Student: The target is VapC, a bacterial ribonuclease. Its sequence: MRRAYVDSCVCIYWVEQEAPQSEAALRWLADNADAVLHVSPLVRLEVMVKPMRLHQIALIDAYELLLSRQTWLSINDAIFAHALDLRSQFGLKTPDALHLATAQHHGCNEIWTNDNRLKVAAGAMAVHVLATTDPSSP

The starting minibinder: KVDTSNLSEEELEIRERRKENVLLAGQLMIQREKRYGGASPEKIKFYSDLFSYNYDEVLPEFRDEFDEEFLRDFSEAKKKFDDLKKELQ

Predicted starting complex, target first:
Amino acid sequence: MRRAYVDSCVCIYWVEQEAPQSEAALRWLADNADAVLHVSPLVRLEVMVKPMRLHQIALIDAYELLLSRQTWLSINDAIFAHALDLRSQFGLKTPDALHLATAQHHGCNEIWTNDNRLKVAAGAMAVHVLATTDPSSP
Amino acid sequence: KVDTSNLSEEELEIRERRKENVLLAGQLMIQREKRYGGASPEKIKFYSDLFSYNYDEVLPEFRDEFDEEFLRDFSEAKKKFDDLKKELQ
């Protein structure tokens, strides 16, 4: 069973139109629909700050749609301790370390991301959702 | 209509999860279309291809199970981008 943790950057690609590959991310979701998707309070924190500050109601509604459909993973003291170890070992920034620690603590076998440092630290768990710029070169 | 009577409980759970994620992807696509503020020819092509792929290859497995309002909204959004793409060519 595919138990996937979805980091904030992938959620942003699904909801917002900030990069050309965002459309490919939605196609990728449809093609990988068999995964059980997981998020955490950290994902909500990271995606909602700007839309709420700027009163972007349409974006808030889209993020609420996305997040309400997912399985939610708690963040606790053990996860913070694990994130400390990940920061020490891989030099991750705190949010990335918490994403990975949360995914690992709750037994996710995939982490969906476009962040290179997170991919290196996650190793075999890493799933790179976006590879669309290379296919469009030719 | 897809026959599910021969699926195990695990296979039915996986199928239901696929249906939920396919619906989510389609709903996000419709919401993105509603926020569409005009685009380059490249973006129009990507939207047209995205909606067509989903409409032709993904939705058919679950089409009879989805709400008619969702299906109508999705095909209307698809038509909008298909028409814009034709105008570029």

Where does it sit?

Tutor: Its two helices cover a mostly helical site, where target L26, L29 and L66 are flanked by charged E23, D31 and R69. All structures and outcomes here are predictions, and experiments might disagree.

Student: Binder R17 rests against target A35 and V36. What does R17I do?

Tutor: The variant is inferior by the score. Isoleucine keeps both contacts and adds target M1 and D34, but binder L50 and V58 lose contacts, which may offset that.

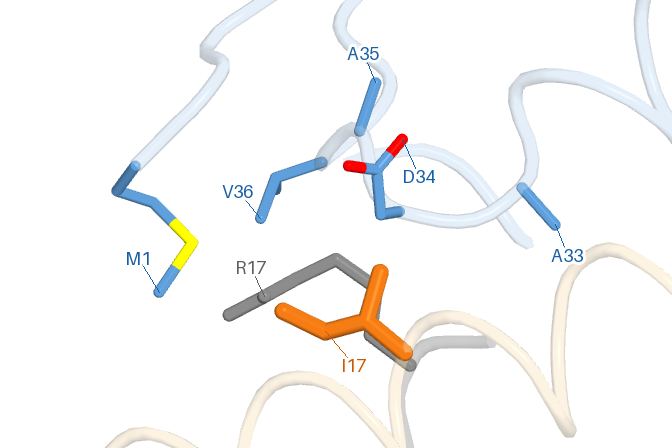
R17I beside target M1, D34, A35 and V36, with the old side chain gray, the new orange and target residues blue. Throughout, dashed lines are the polar contacts of just the one model drawn; the text follows the consensus of the predictions, so the two can differ.

Student: And L24V+Y53M? Binder L24 touches target L66, while Y53 lies against target R27 and hydrogen-bonds to D31.

Tutor: Far inferior by the score. V24 reaches target L66 and R69, but M53 has no stable contact and the binder shifts. Losing tyrosine's hydrogen bond may matter, though either swap could be responsible.

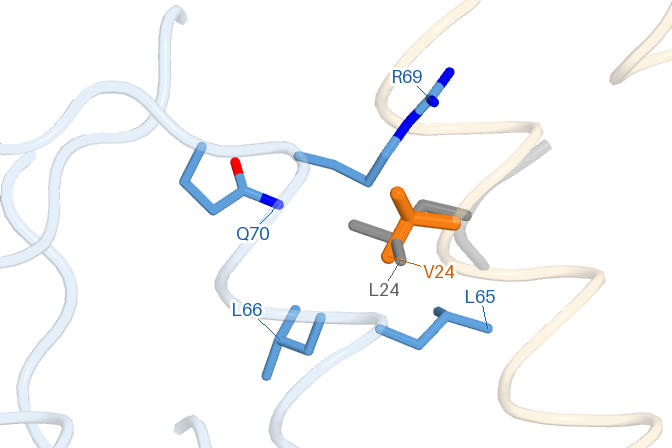
L24V near target L66 and R69.

Student: Binder R32 hydrogen-bonds to the backbone of target Y13, W14 and E16. What about R32W?

Tutor: By the score, it is inferior. Tryptophan meets target S22 and L26 but keeps only the bond to W14. Arginine's several donors probably suit this backbone better.

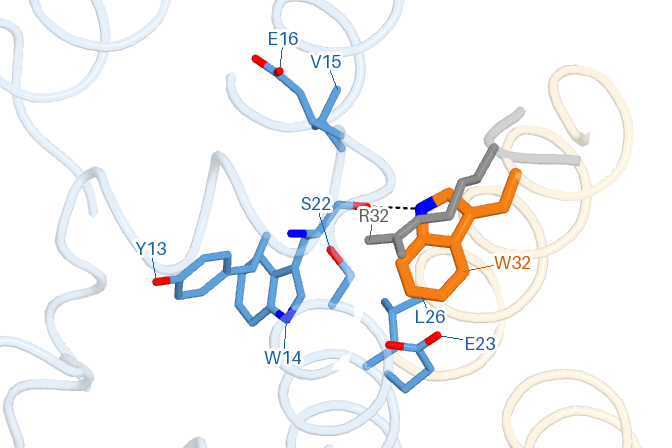
R32W among target Y13, W14, E16, S22 and L26.

Student: How does R17K+K43R+Y47F fare? Of these, only R17 steadily touches the target, at A35 and V36.

Tutor: It is far inferior by the score. K17 retains those neighbors and R43 forms a salt bridge with target E23. Other contacts come and go without clearly explaining the drop.

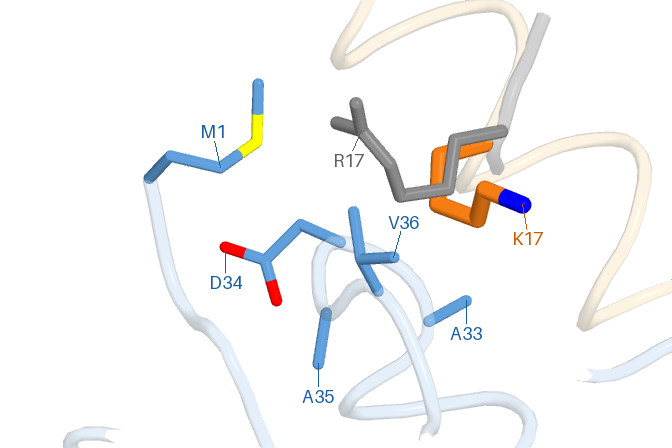
R17K beside target A35 and V36.

Student: Binder N21 hydrogen-bonds to the backbone of target A33 and A35. What follows from N21R?

Tutor: A far inferior score. Arginine bonds to the backbone of target N32 and A35 and touches L29 and L37, while nearby binder residues lose contacts. Compact asparagine seems to fit better.

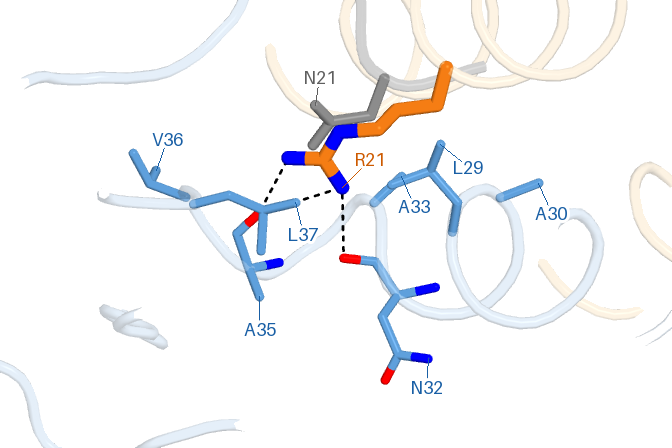
N21R among target L29, N32, A33, A35 and L37.

Student: Consider L28S+L50W+Y53L. Binder L28 touches target L26 and L66; L50 touches target E23, L26 and R27; Y53 meets target R27 and D31.

Tutor: That is far inferior by the score, and no reliable binding arrangement emerges. Serine may leave a hydrophobic gap, or tryptophan may crowd the interface, but the effects cannot be separated.

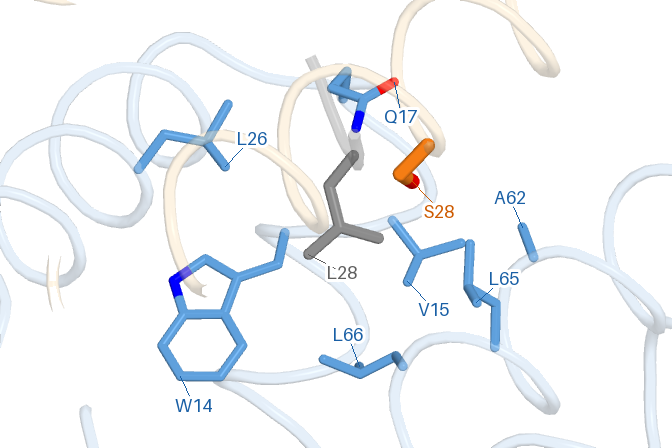
L28S near target W14, L26 and L66.

Student: What of A25T+Q27D+M29D? Binder A25 meets target L29, Q27 touches target L65 and bonds to R69, and M29 grazes target L26.

Tutor: By the score it is far inferior, with the binder's placement uncertain. Adding polar and charged groups beside target leucines is plausibly costly.

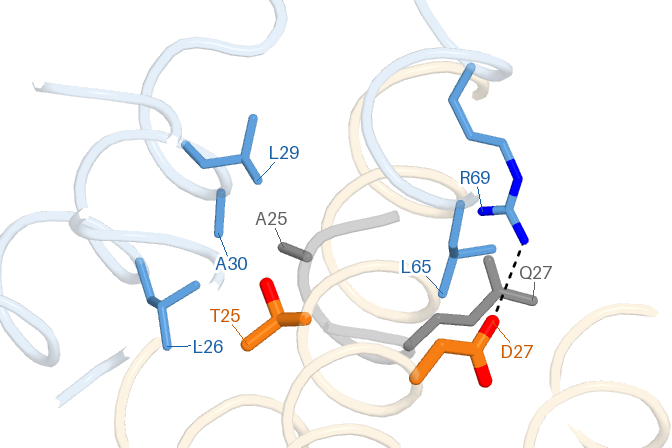
A25T and Q27D near target L29, L65 and R69.

Student: And L24K, at the binder leucine against target L66?

Tutor: This swap is far inferior by the score, leaving no trustworthy complex. That hydrophobic spot probably tolerates a charge poorly.

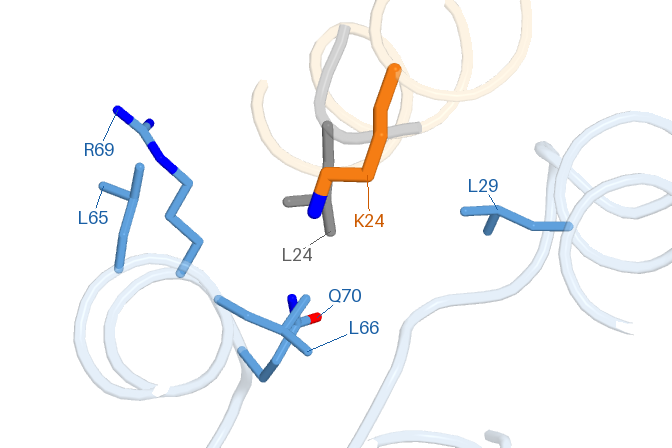
L24K near target L29, L66 and R69.

Student: Binder V58 leans on target A30. What happens with V58G?

Tutor: The score is far inferior. Glycine loses that contact, and binder L50 leaves target E23, L26 and R27. Glycine's flexibility may unsettle the second helix.

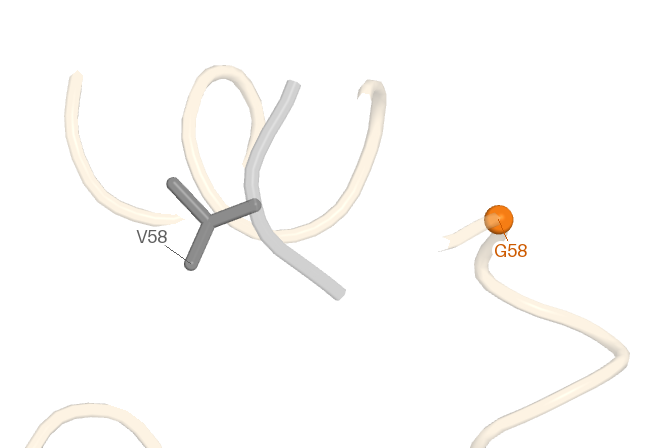
V58G, with the old binder overlaid on the new pose and no target residue close enough to draw.

Student: What about L28M+K43P? Binder L28 contacts target L26 and L66, while K43 has no stable partner.

Tutor: Far inferior by the score. Methionine adds target W14 and V15, yet binder Q27 and L50 lose contacts. Proline could distort the second helix, though methionine may share the blame.

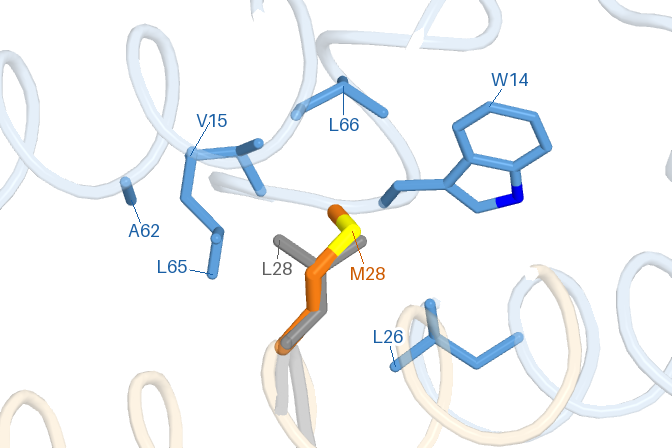
L28M among target W14, V15, L26 and L66.

Student: Binder Y36 makes no lasting target contact. How does Y36N do?

Tutor: It is superior by the score and becomes the working design. Asparagine only brushes target E18, but binder K43 and Y47 now reach target A19, so the benefit may be indirect.

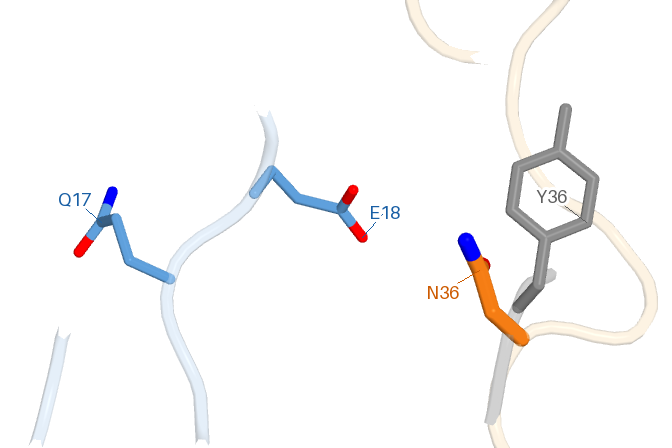
Y36N beside target Q17 and E18.

Student: And R17V+N54L? Binder R17 now lies along target D34, A35 and V36, bonding to D34's backbone; N54 grazes target A30.

Tutor: The pair is superior by the score, so both join Y36N. V17 keeps the packing without the bond, L54 still grazes target A30, and binder E13 and I14 reach target M1. Since R17I was inferior, hydrophobicity at 17 alone is an unlikely explanation.

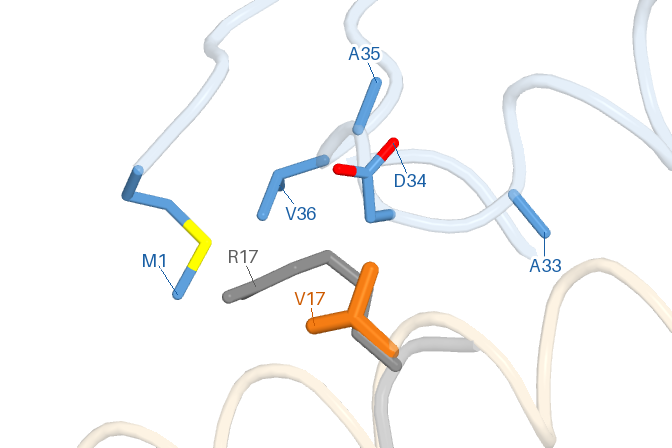
R17V beside target M1, D34, A35 and V36.

Student: Binder V22 hardly reaches target A33. What does V22W bring?

Tutor: A score inferior to the working design's. Tryptophan covers target A30 and A33 and bonds to A30's backbone, but binder M29 and K43 lose contacts. Its bulk may tilt the binder.

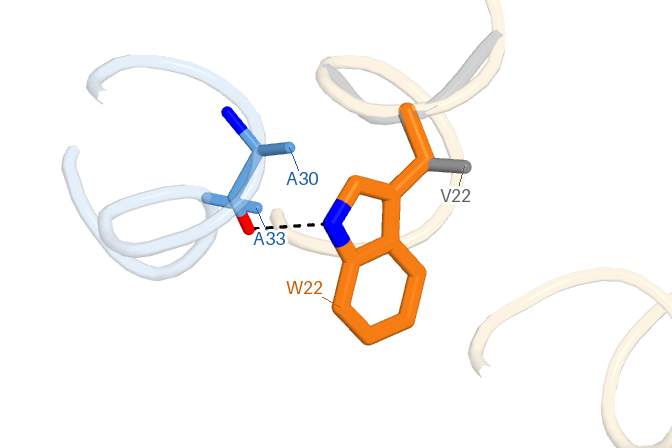
V22W beside target A30 and A33.

Student: Take A25L+N36Y+A39G. Binder A25 touches target L29, N36 skims target E18, and loop residue A39 has no steady partner.

Tutor: By the score this is superior, and all three enter the working design, undoing Y36N. L25 spans target L26, L29 and A30; Y36 now hydrogen-bonds to target E18 and the E16 backbone; G39 stays unengaged. Fuller hydrophobic packing and the new bonds may both help, but no swap is isolated.

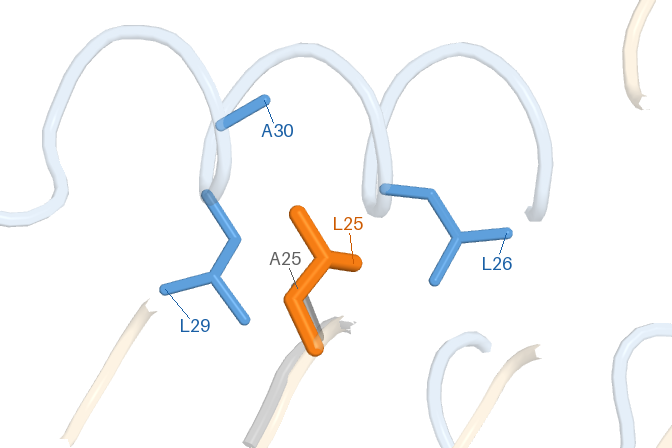
A25L against target L26, L29 and A30.

Student: What about G37I+F46E+R63E? Binder F46 rests on target E23 and L26; the other two sit in loops without stable contacts.

Tutor: It is inferior by the score. I37 brushes target Q17 and E63 stays unengaged. E46 loses target L26 and sits near E23, so charge repulsion is a plausible contributor.

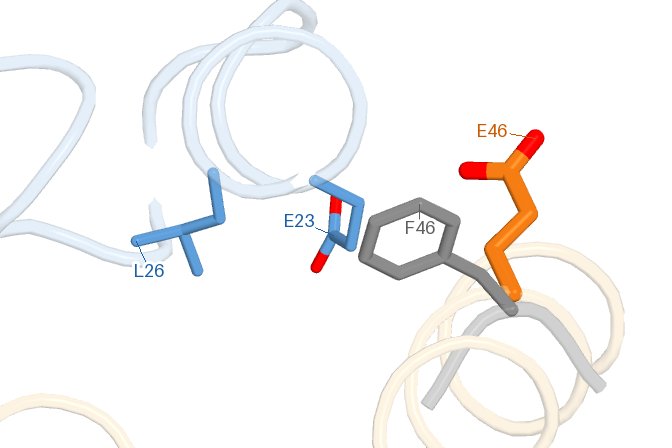
F46E beside target E23 and L26.

Student: Binder Q27 touches target L65 and hydrogen-bonds to R69. What does Q27D do alone?

Tutor: It is about level by the score, so Q27 stays. Aspartate forms a salt bridge with target R69 but loses L65, apparently an even trade. This hints that the other swaps hurt A25T+Q27D+M29D, though the surrounding design differed.

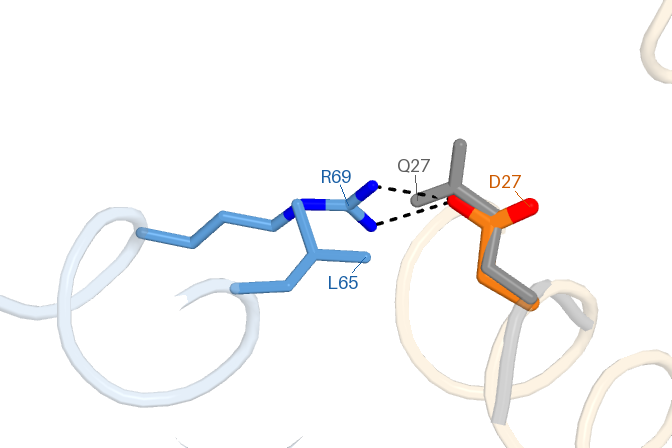
Q27D beside target L65 and R69.

Student: Which design is best overall?

Tutor: The working design, carrying R17V+A25L+A39G+N54L, which is far superior to the start by the score and has a confidently predicted interface. Its sequence: KVDTSNLSEEELEIREVRKENVLLLGQLMIQREKRYGGGSPEKIKFYSDLFSYLYDEVLPEFRDEFDEEFLRDFSEAKKKFDDLKKELQ

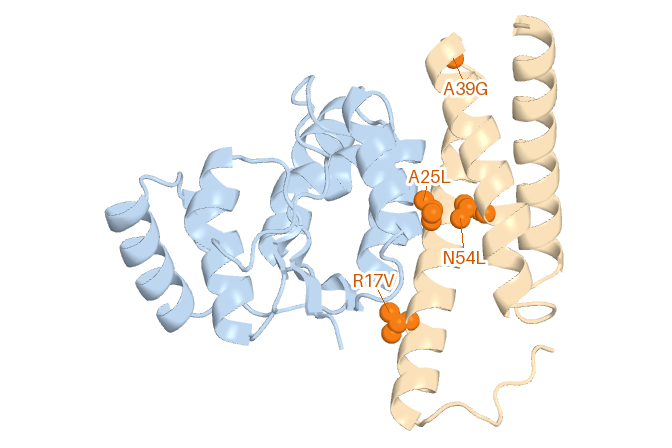
The final complex, with the target pale blue, the binder pale orange and side chains that differ from the start as orange spheres.

Student: So what does this target want?

Tutor: The predictions favor a first helix with leucines at binder 24, 25 and 28, covering target L66, L26, L29, W14 and V15. Around them, they favor hydrogen bonds to the target backbone from binder N21, R35 and, in the final design, Y36. Binder 32 prefers arginine to tryptophan, while 27 accepts glutamine or aspartate opposite target R69. On the second helix, binder F46 and Y47 cover target L26, and K43 pairs with target E23.

They disfavor lysine at binder 24, bulky replacements at 21 or 22, and glycine at 58. Combined swaps also caution against proline in the second helix, replacing Y53, or placing an acid beside target E23. Extra contacts at one position often come with losses elsewhere, so judge the whole interface.